The target was cell adhesion molecule 3.

Target sequence: MGAPSALPLLLLFACCWAPCWANLSQDDSQPWTSDETVVAGSTVVLKCQVKNHENSSLQWSNPAQQTLYFGEKRALRDNRIQLVKSTPHELSISISNVALADEGEYTCSIFTMPVRTAKALITVLGIPQKPIITGYKSALQEKETTTLKCQSSGSKPAAHLTWRKGEKELQGEQTRIQEDPNGKTFTVSSSVTFQVTREDDGADIVCSANHESLDGADRSTSQRIEVLCMSWACG

Starting minibinder sequence: NNEEEKEIKFRHIMQMLTMFMKFLQQKSGGEDPEINRLARKLKKVKNMEQAEEVVEELLKLLPDDKENSRVLKRVLRLIRSN

Predicted structure:
């Protein structure tokens, strides 16, 4: 044994420390579940599983601590909530047409001694509405400076707005965020100001809402603009 | 010690019964007078003998199905195995 192994002989090979950690952590009667992220209006499934049920019942409860299902028995009158599976090893329920108010911490409990629980955080996303562009009323004069405003409601978390002219990015004002009256979603807006040239005639000004609920498929709206040349300069 | 173990067991039994009673009250919409009476009685329980009485009354009141039996008969067995 060389000099580099002196530490293992004295301090590093206190083998009782490592085995003790491993032995303290196993509980086959501990249920498990997963957090879920879902878009409002869709369906979420809550799945709770346990290896050793000890002939004990499973229960799901909502963030308000109301029982949803006790085994196969329905406890809450909410037709959106249905039993998916009930076995000694699994209690799975679904919530259809998920609302923003359904967001929160759900608890799966198994009636062992002591009672064991597992928590599932449901996060509910609000989809941004298709953006609306305002501020364009009629054809623009060459070299005119114009301002367009883009707005999209209903996102949670707040969506991000971007601008482009054709394929070229336009720098708009930083996305402004305002909480909706429902207290759960946001309306986002952005303004862009730019000077038009003759080459901009027939161009599309596009505003896009970027959001995780859209799976990379941004929601966008375009405004085609017309640019008139100055009266004396038109050929 | 033996006294501490008895108190821990009592707390766990009361946890199980309280959760089950909450389920029963919710399932009945809070409108079953016998369930509500037993829920009030459970809140006043201070020892295993009183807990056993509530379990026995629940067993008489409720249908003998798998879910009710799984909770109530197991709790009763645990109480009696002191």
């Amino acid at each position: 044994m060389g000099a580099p192994s002196a530490l293992p002989l004295l301090l590093l090979f206190a083998c009782c420390w490592a085995p003790c950690w491993a032995n303290l952590s196993q509980d086959d009667s501990q249920p498990w579940t997963s957090d879920e992220t879902v878009v409002a209006g869709s369906t979420v499934v809550l799945k709770c599983q346990v290896k050793n049920h000890e002939n004990s019942s499973l229960q799901w409860s909502n963030p308000a601590q109301q029982t949803l299902y006790f085994g196969e028995k329905r406890a809450l009158r909410d037709n959106r909530i249905q039993l998916v599976k009930s076995t000694p090893h699994e209690l799975s329920i679904s919530i259809s047409n998920v609302a923003l108010a359904d967001e929160g911490e759900y608890t799966c409990s198994i009636f062992t001694m002591p009672v064991r629980t597992a928590k599932a955080l449901i996060t509910v996303l609000g989809i941004p509405q298709k953006p609306i562009i305002t501020g364009y009323k009629s054809a623009l004069q060459e070299k005119e400076t114009t301002t367009l405003k883009c707005q999209s409601s209903g996102s949670k978390p707040a969506a991000h707005l971007t601008w482009r002219k054709g394929e070229k990015e336009l720098q708009g004002e930083q996305t402004r965020i305002q909480e909706d009256p429902n207290g759960k979603t946001f309306t986002v807006s952005s303004s862009v100001t730019f000077q038009v040239t003759r080459e901009d005639d027939g161009a599309d000004i596009v505003c896009s809402a970027n959001h995780e609920s859209l799976d990379g498929a941004d929601r966008s709206t375009s405004q085609r603009i017309e640019v008139l040349c100055m009266s004396w300069a038109c050929g | 010690n033996n006294e501490e173990e008895k108190e821990i067991k009592f707390r766990h039994i009361m946890q199980m019964l309280t959760m089950f009673m909450k389920f029963l009250q919710q399932k009945s919409g809070g409108e079953d007078p016998e369930i509500n009476r037993l829920a009030r009685k459970l809140k006043k329980v201070k020892n295993m003998e009183q807990a056993e009485e509530v379990v026995e009354e629940l067993l008489k009141l409720l249908p003998d199905d798998k879910e009710n039996s799984r909770v109530l008969k197991r709790v009763l067995r645990l109480i009696r195995s002191n």

All structures and binding outcomes here were computed rather than measured.

The first variant combined H12L, F20L and K22L in the binder's first helix. His12 had rested against the target's Met113 and Pro114, Phe20 against its Phe70, and Lys22 had hydrogen-bonded to its Gln65 backbone. The predicted verdict was greatly reduced binding, and the starting design remained the baseline. No reliable complex emerged. Losing rings and a hydrogen bond could have mattered, but the effects could not be separated.

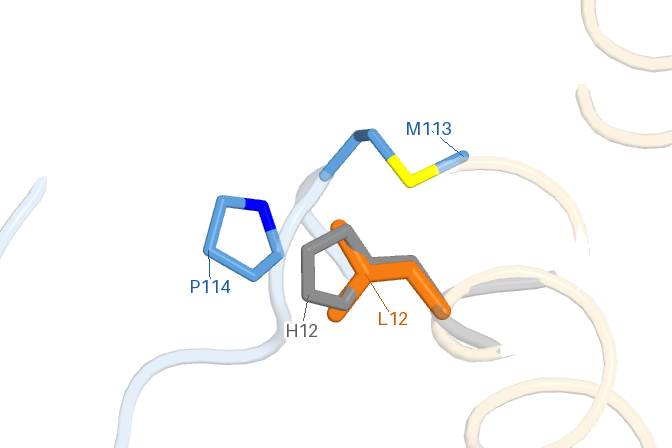
H12L near the target's Met113 and Pro114, overlaid on the baseline pose, with the old side chain gray, the new one orange and target residues blue. Throughout, dashed lines are the polar contacts of just the one model drawn; the discussion ignores those that don't recur across predictions.

Next came F23E, R70L and L78M. The binder's Phe23 had nestled among the target's Thr67, Phe70, Lys73 and Ala75. In the fourth helix, Arg70 had lain along target residues Asn55 to Ser57, hydrogen-bonding to Asn55, while Leu78 had touched Met113. This binder was predicted to stick far worse than the baseline, and its position was uncertain. Burying a charge in place of Phe23 was one plausible cost.

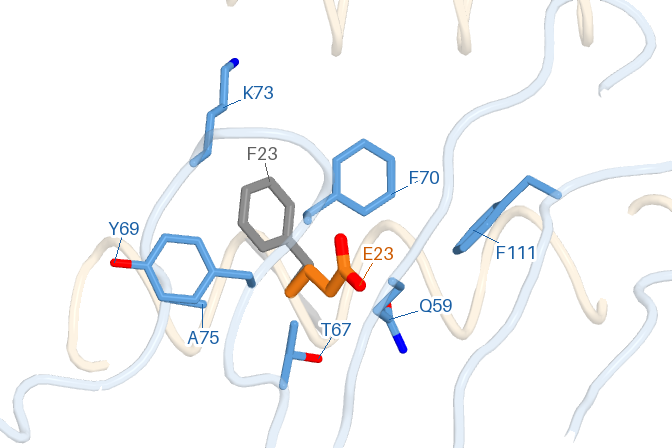
F23E overlaid on the baseline pose, among the target's Thr67, Phe70, Lys73 and Ala75.

I13V, F20H and N68K altered binder residues that had contacted the target's Met113, contacted its Phe70 and hydrogen-bonded to its Lys73, respectively. In the prediction, the set strongly disfavored complex formation. Without a dependable structure, repulsion between the new lysine and Lys73 was only a possibility, as was a poorer match between histidine and Phe70.

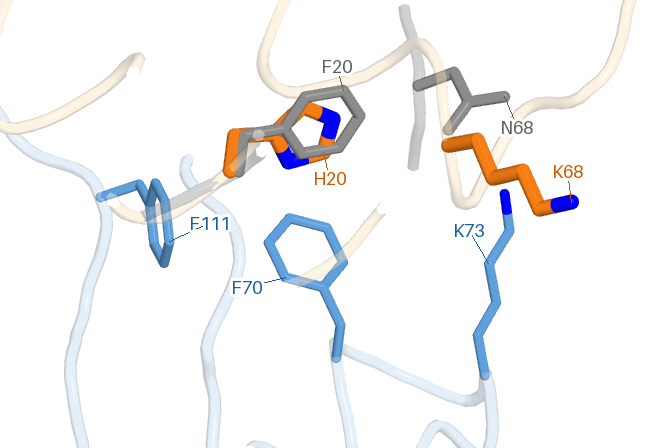
F20H and N68K overlaid on the baseline pose, near the target's Phe70, Lys73 and Phe111.

Another variant joined F23W, Q26R and R70I. Besides changing the binder's Phe23 and Arg70, it replaced Gln26, which had touched the target's Gln66 and hydrogen-bonded to the backbone at Thr67 and Ala75. Relative to the baseline, it was a far poorer predicted binder. No trustworthy arrangement was found, though the bulkier tryptophan and arginine might have crowded the site.

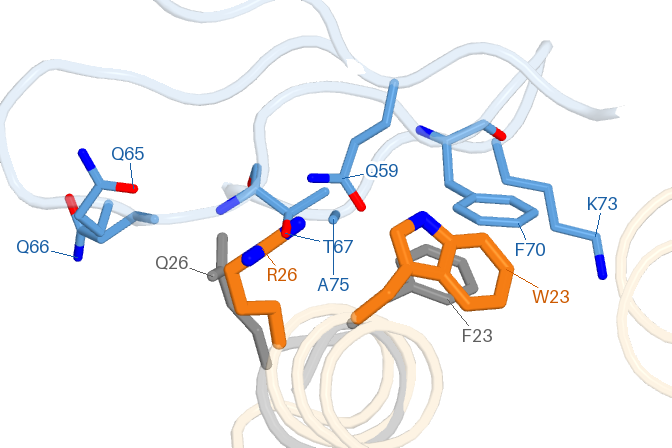
F23W and Q26R overlaid on the baseline pose, near the target's Gln66, Thr67, Phe70 and Ala75.

F23W was then made alone, enlarging the ring that sat among the target's Thr67, Phe70, Lys73 and Ala75. Its computed effect on target engagement was a large reduction. Tryptophan still touched Thr67, Phe70 and Lys73 but lost Ala75, suggesting that the larger ring could not seat itself as phenylalanine had.

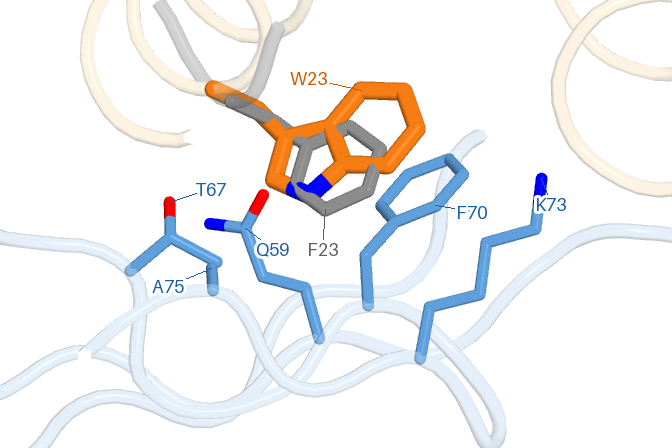
F23W among the target's Gln59, Thr67, Phe70, Lys73 and Ala75.

F23L put a smaller, nonaromatic side chain into that same site. The predicted verdict was sharply reduced binding, with no reliable placement of the binder. Since both a larger and a smaller hydrophobic residue had lost ground, the site probably depended on the size and flat shape of phenylalanine.

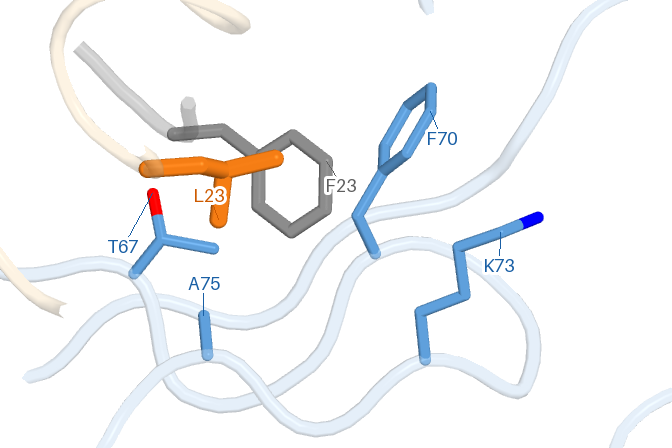
F23L with the target's Thr67, Phe70, Lys73 and Ala75.

Q15L, M16Q and R74M came together. The binder's Gln15 had touched the target's Val115, and Met16 had lain against Phe111, Met113 and Val115. The binder's Arg74 had formed a salt bridge with Glu54 and hydrogen bonds to its backbone and to Ser56. The variant was expected to stick far worse than the baseline, and its pose was unresolved. Placing polar glutamine on a hydrophobic patch or removing the salt bridge could each have contributed.

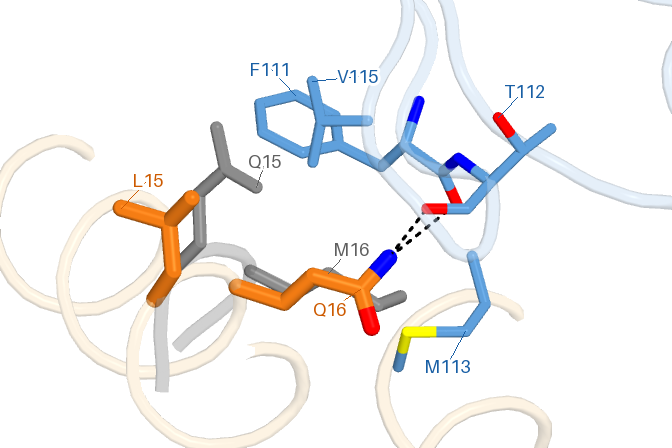
M16Q and Q15L near the target's Phe111, Thr112, Met113 and Val115.

N68L replaced the fourth-helix asparagine that had hydrogen-bonded to the target's Lys73. It was predicted to favor complex formation and became the new baseline. Leucine lay against both Phe70 and Lys73 of the target, and the binder's Met16 gained contact with Thr112. Meanwhile, the binder's Glu67 lost its Ser57 hydrogen bond and Phe70 contact, and its Arg70 lost the hydrogen bond to Asn55. Nonpolar contact with the aromatic ring and the lysine's hydrocarbon stem apparently outweighed these losses.

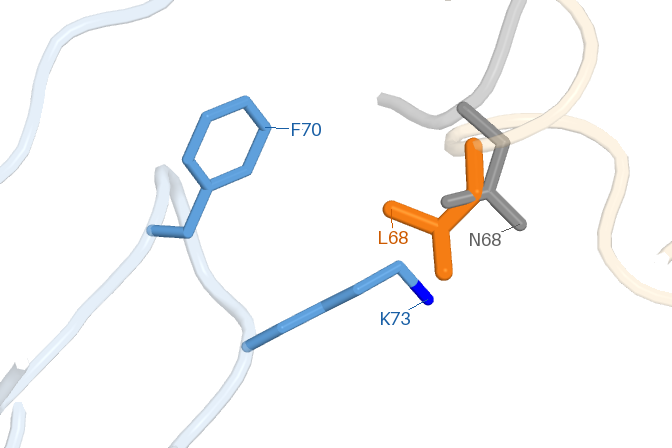
N68L beside the target's Phe70 and Lys73.

On this new baseline, E67L changed a neighboring glutamate that now touched only the target's Lys73. The result was a roughly equivalent predicted binder, and the replacement was not kept. Leucine reached Phe70 as well as Lys73, but any benefit may have been offset by removing a negative charge near the lysine.

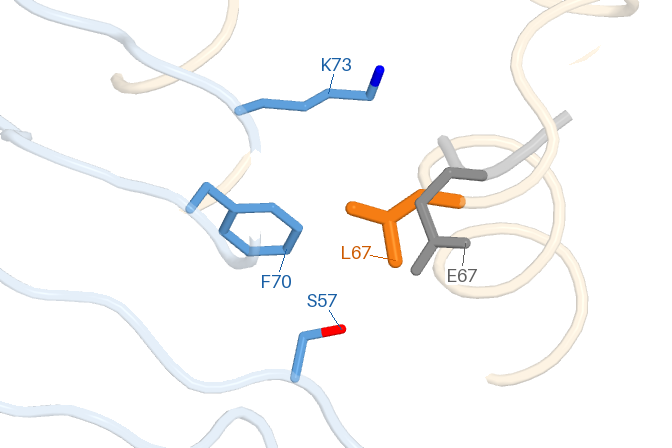
E67L near the target's Ser57, Phe70 and Lys73.

The next variant carried K9E, F23W and E67V. The binder's Lys9 had touched the target's Met113, Phe23 had occupied its site beside Phe70, and Glu67 had contacted Lys73. Computed target engagement fell far below the baseline, and no credible complex was obtained. F23W had been damaging alone and was a likely contributor, leaving the other replacements hard to judge.

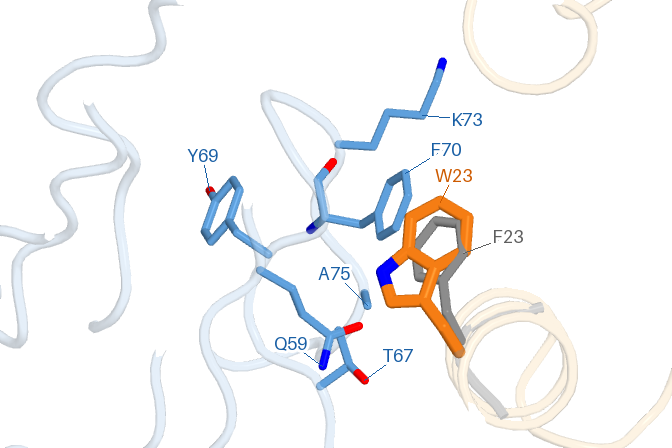
F23W overlaid on the baseline pose, near the target's Thr67, Tyr69, Phe70, Lys73 and Ala75.

F23L was also tried in the binder carrying N68L, where Phe23 still met the target's Thr67, Phe70, Lys73 and Ala75. The predicted verdict was reduced binding, a plain loss though smaller than before. Leucine kept Thr67 and Phe70 but missed Lys73 and Ala75. The binder's Phe20, Gln26 and Leu68 also lost contacts, although Glu67 regained Ser57 and Phe70. An underfilled site seemed to unsettle its surroundings.

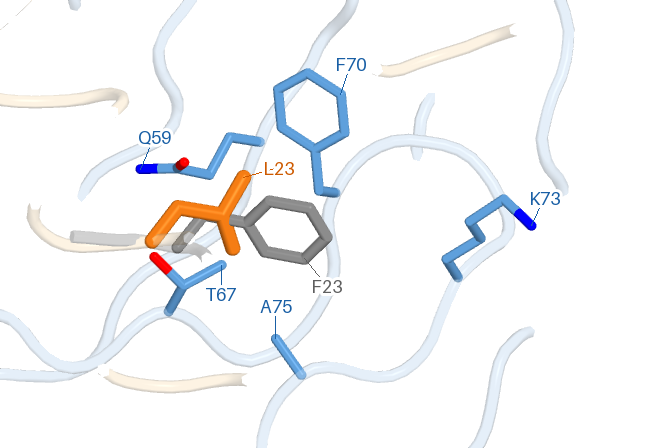
F23L among the target's Gln59, Thr67, Phe70, Lys73 and Ala75.

Q26D, K27A and E67M were introduced together. The binder's Gln26 had touched the target's Gln66, Thr67 and Ala75, hydrogen-bonding to the Thr67 backbone. Lys27 had only grazed the target's Arg74 and Ala75, and Glu67 had contacted Lys73. This variant was predicted to stick better than the baseline and took its place.

Asp26 gave up Ala75 but kept the backbone bond and added a hydrogen bond to the Thr67 side chain. Ala27 settled against Ala75, and Met67 met Phe70 and Lys73. Elsewhere, the binder's Gln15 bonded to the target's Val115 backbone and Met19 reached Gln59 and Ser109, while Lys22 lost its Gln65 bond and Leu68 drew back from Phe70 and Lys73. Shorter side chains at 26 and 27 may have let the helix sit closer, but no single replacement could be credited.

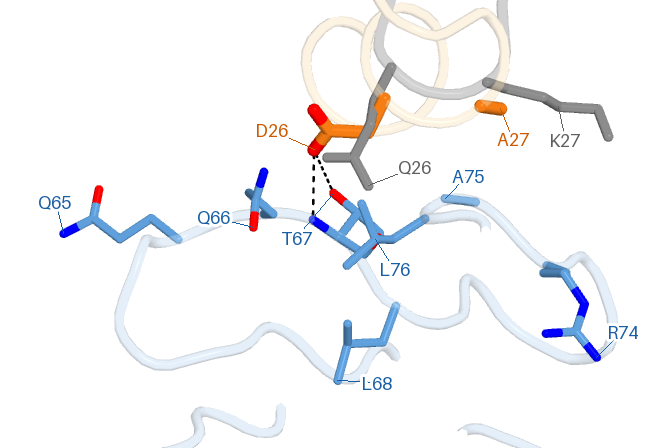
Q26D and K27A near the target's Gln66, Thr67, Arg74 and Ala75.

I13V shortened a first-helix residue that leaned on the target's Met113. It left predicted complex formation essentially unaffected and was not carried forward. Valine only brushed Met113, so close contact from this position was probably dispensable while the binder's Lys9, His12 and Met16 lay nearby.

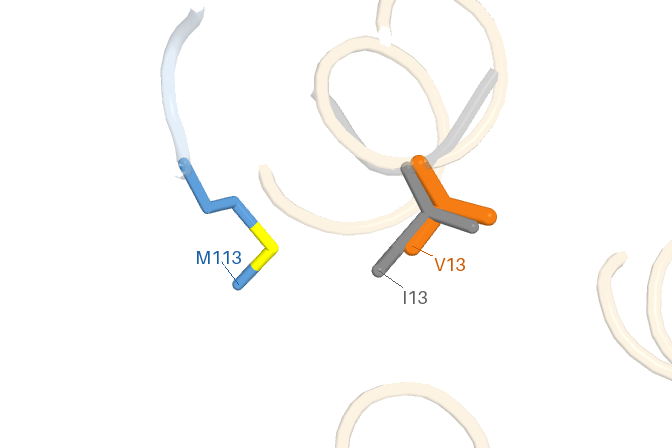
I13V beside the target's Met113.

H12L, D26Y and L68Q followed. The binder's His12 had rested on the target's Met113 and Pro114, Asp26 had touched Gln66 and hydrogen-bonded to Thr67, and Leu68 had only skimmed Lys73. Relative to the baseline, the combination made a much poorer predicted binder, with no dependable pose. Tyrosine might have been too large to preserve the Thr67 bonds, though H12L had also appeared in an earlier steep decline.

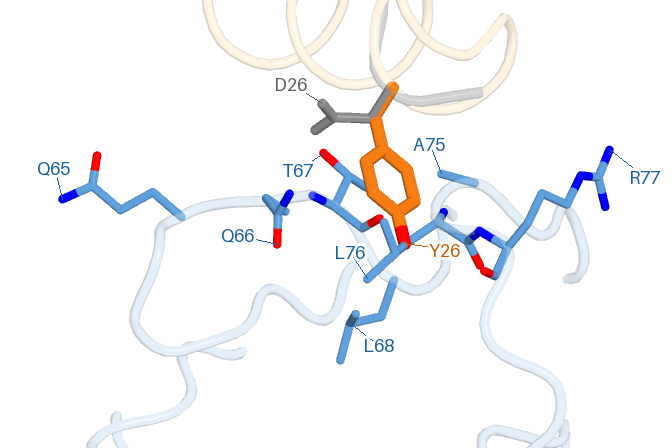
D26Y overlaid on the baseline pose, near the target's Gln65, Gln66, Thr67 and Ala75.

Another variant combined F20D, D26E and R74Q. The binder's Phe20 had contacted the target's Phe70 and Phe111, Asp26 had bonded to Thr67, and Arg74 had bonded to the Glu54 backbone. Computed target engagement dropped steeply, and the binder could not be placed reliably. A carboxylate between aromatic rings was a plausible cause, although it was not tested alone.

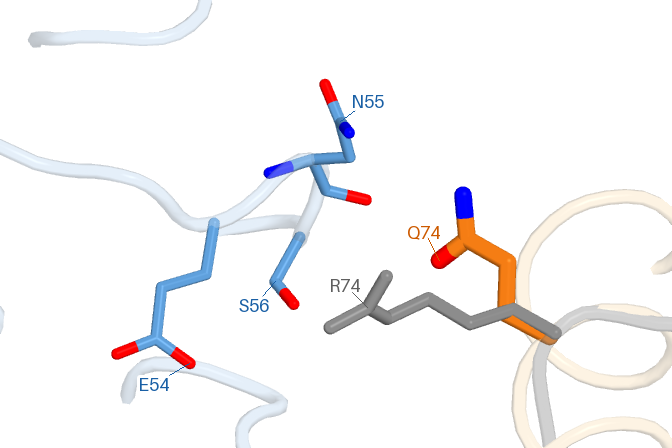
R74Q overlaid on the baseline pose, near the target's Glu54, Asn55 and Ser56.

The best design overall carried Q26D, K27A, E67M and N68L. It was predicted to bind far better than the starting design, and its interface was modelled with confidence.

Final sequence: NNEEEKEIKFRHIMQMLTMFMKFLQDASGGEDPEINRLARKLKKVKNMEQAEEVVEELLKLLPDDKMLSRVLKRVLRLIRSN

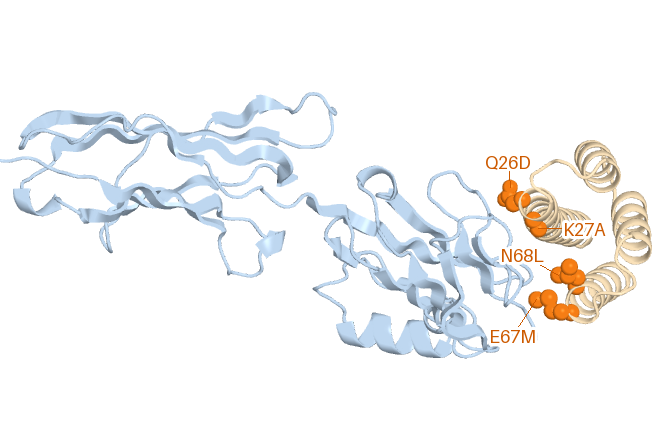
The whole final complex, with the target pale blue, the binder pale orange and side chains that differ from the start shown as orange spheres.

The predictions favored a largely nonpolar binder face over the target's Phe70, Phe111, Met113 and Val115. The clearest preference was phenylalanine at binder position 23, where tryptophan and leucine each reduced predicted binding. The binder's Met16, Met19, Phe20, Val71 and Val75 supplied much of the remaining hydrophobic surface, with His12 against the target's Met113 and Pro114. Position 13 accepted either isoleucine or valine.

Near the target's Phe70 and Lys73, leucine was favored over asparagine at binder position 68, although its direct contacts later faded. Position 67 tolerated leucine and ended as methionine. The short Asp26 and Ala27 were favored as a set with Met67. Polar contacts bordered this face, linking the binder's Asp26 to Thr67, Asp65 to Lys73, Gln15 to the Val115 backbone and Arg74 to the Glu54 backbone.

Above all, the predictions argued against resizing Phe23. They also cautioned against polar or charged residues at binder positions 16 and 20, residues larger than glutamine at 26, and replacing His12 or Arg74, though these warnings rested only on variants with several changes at once.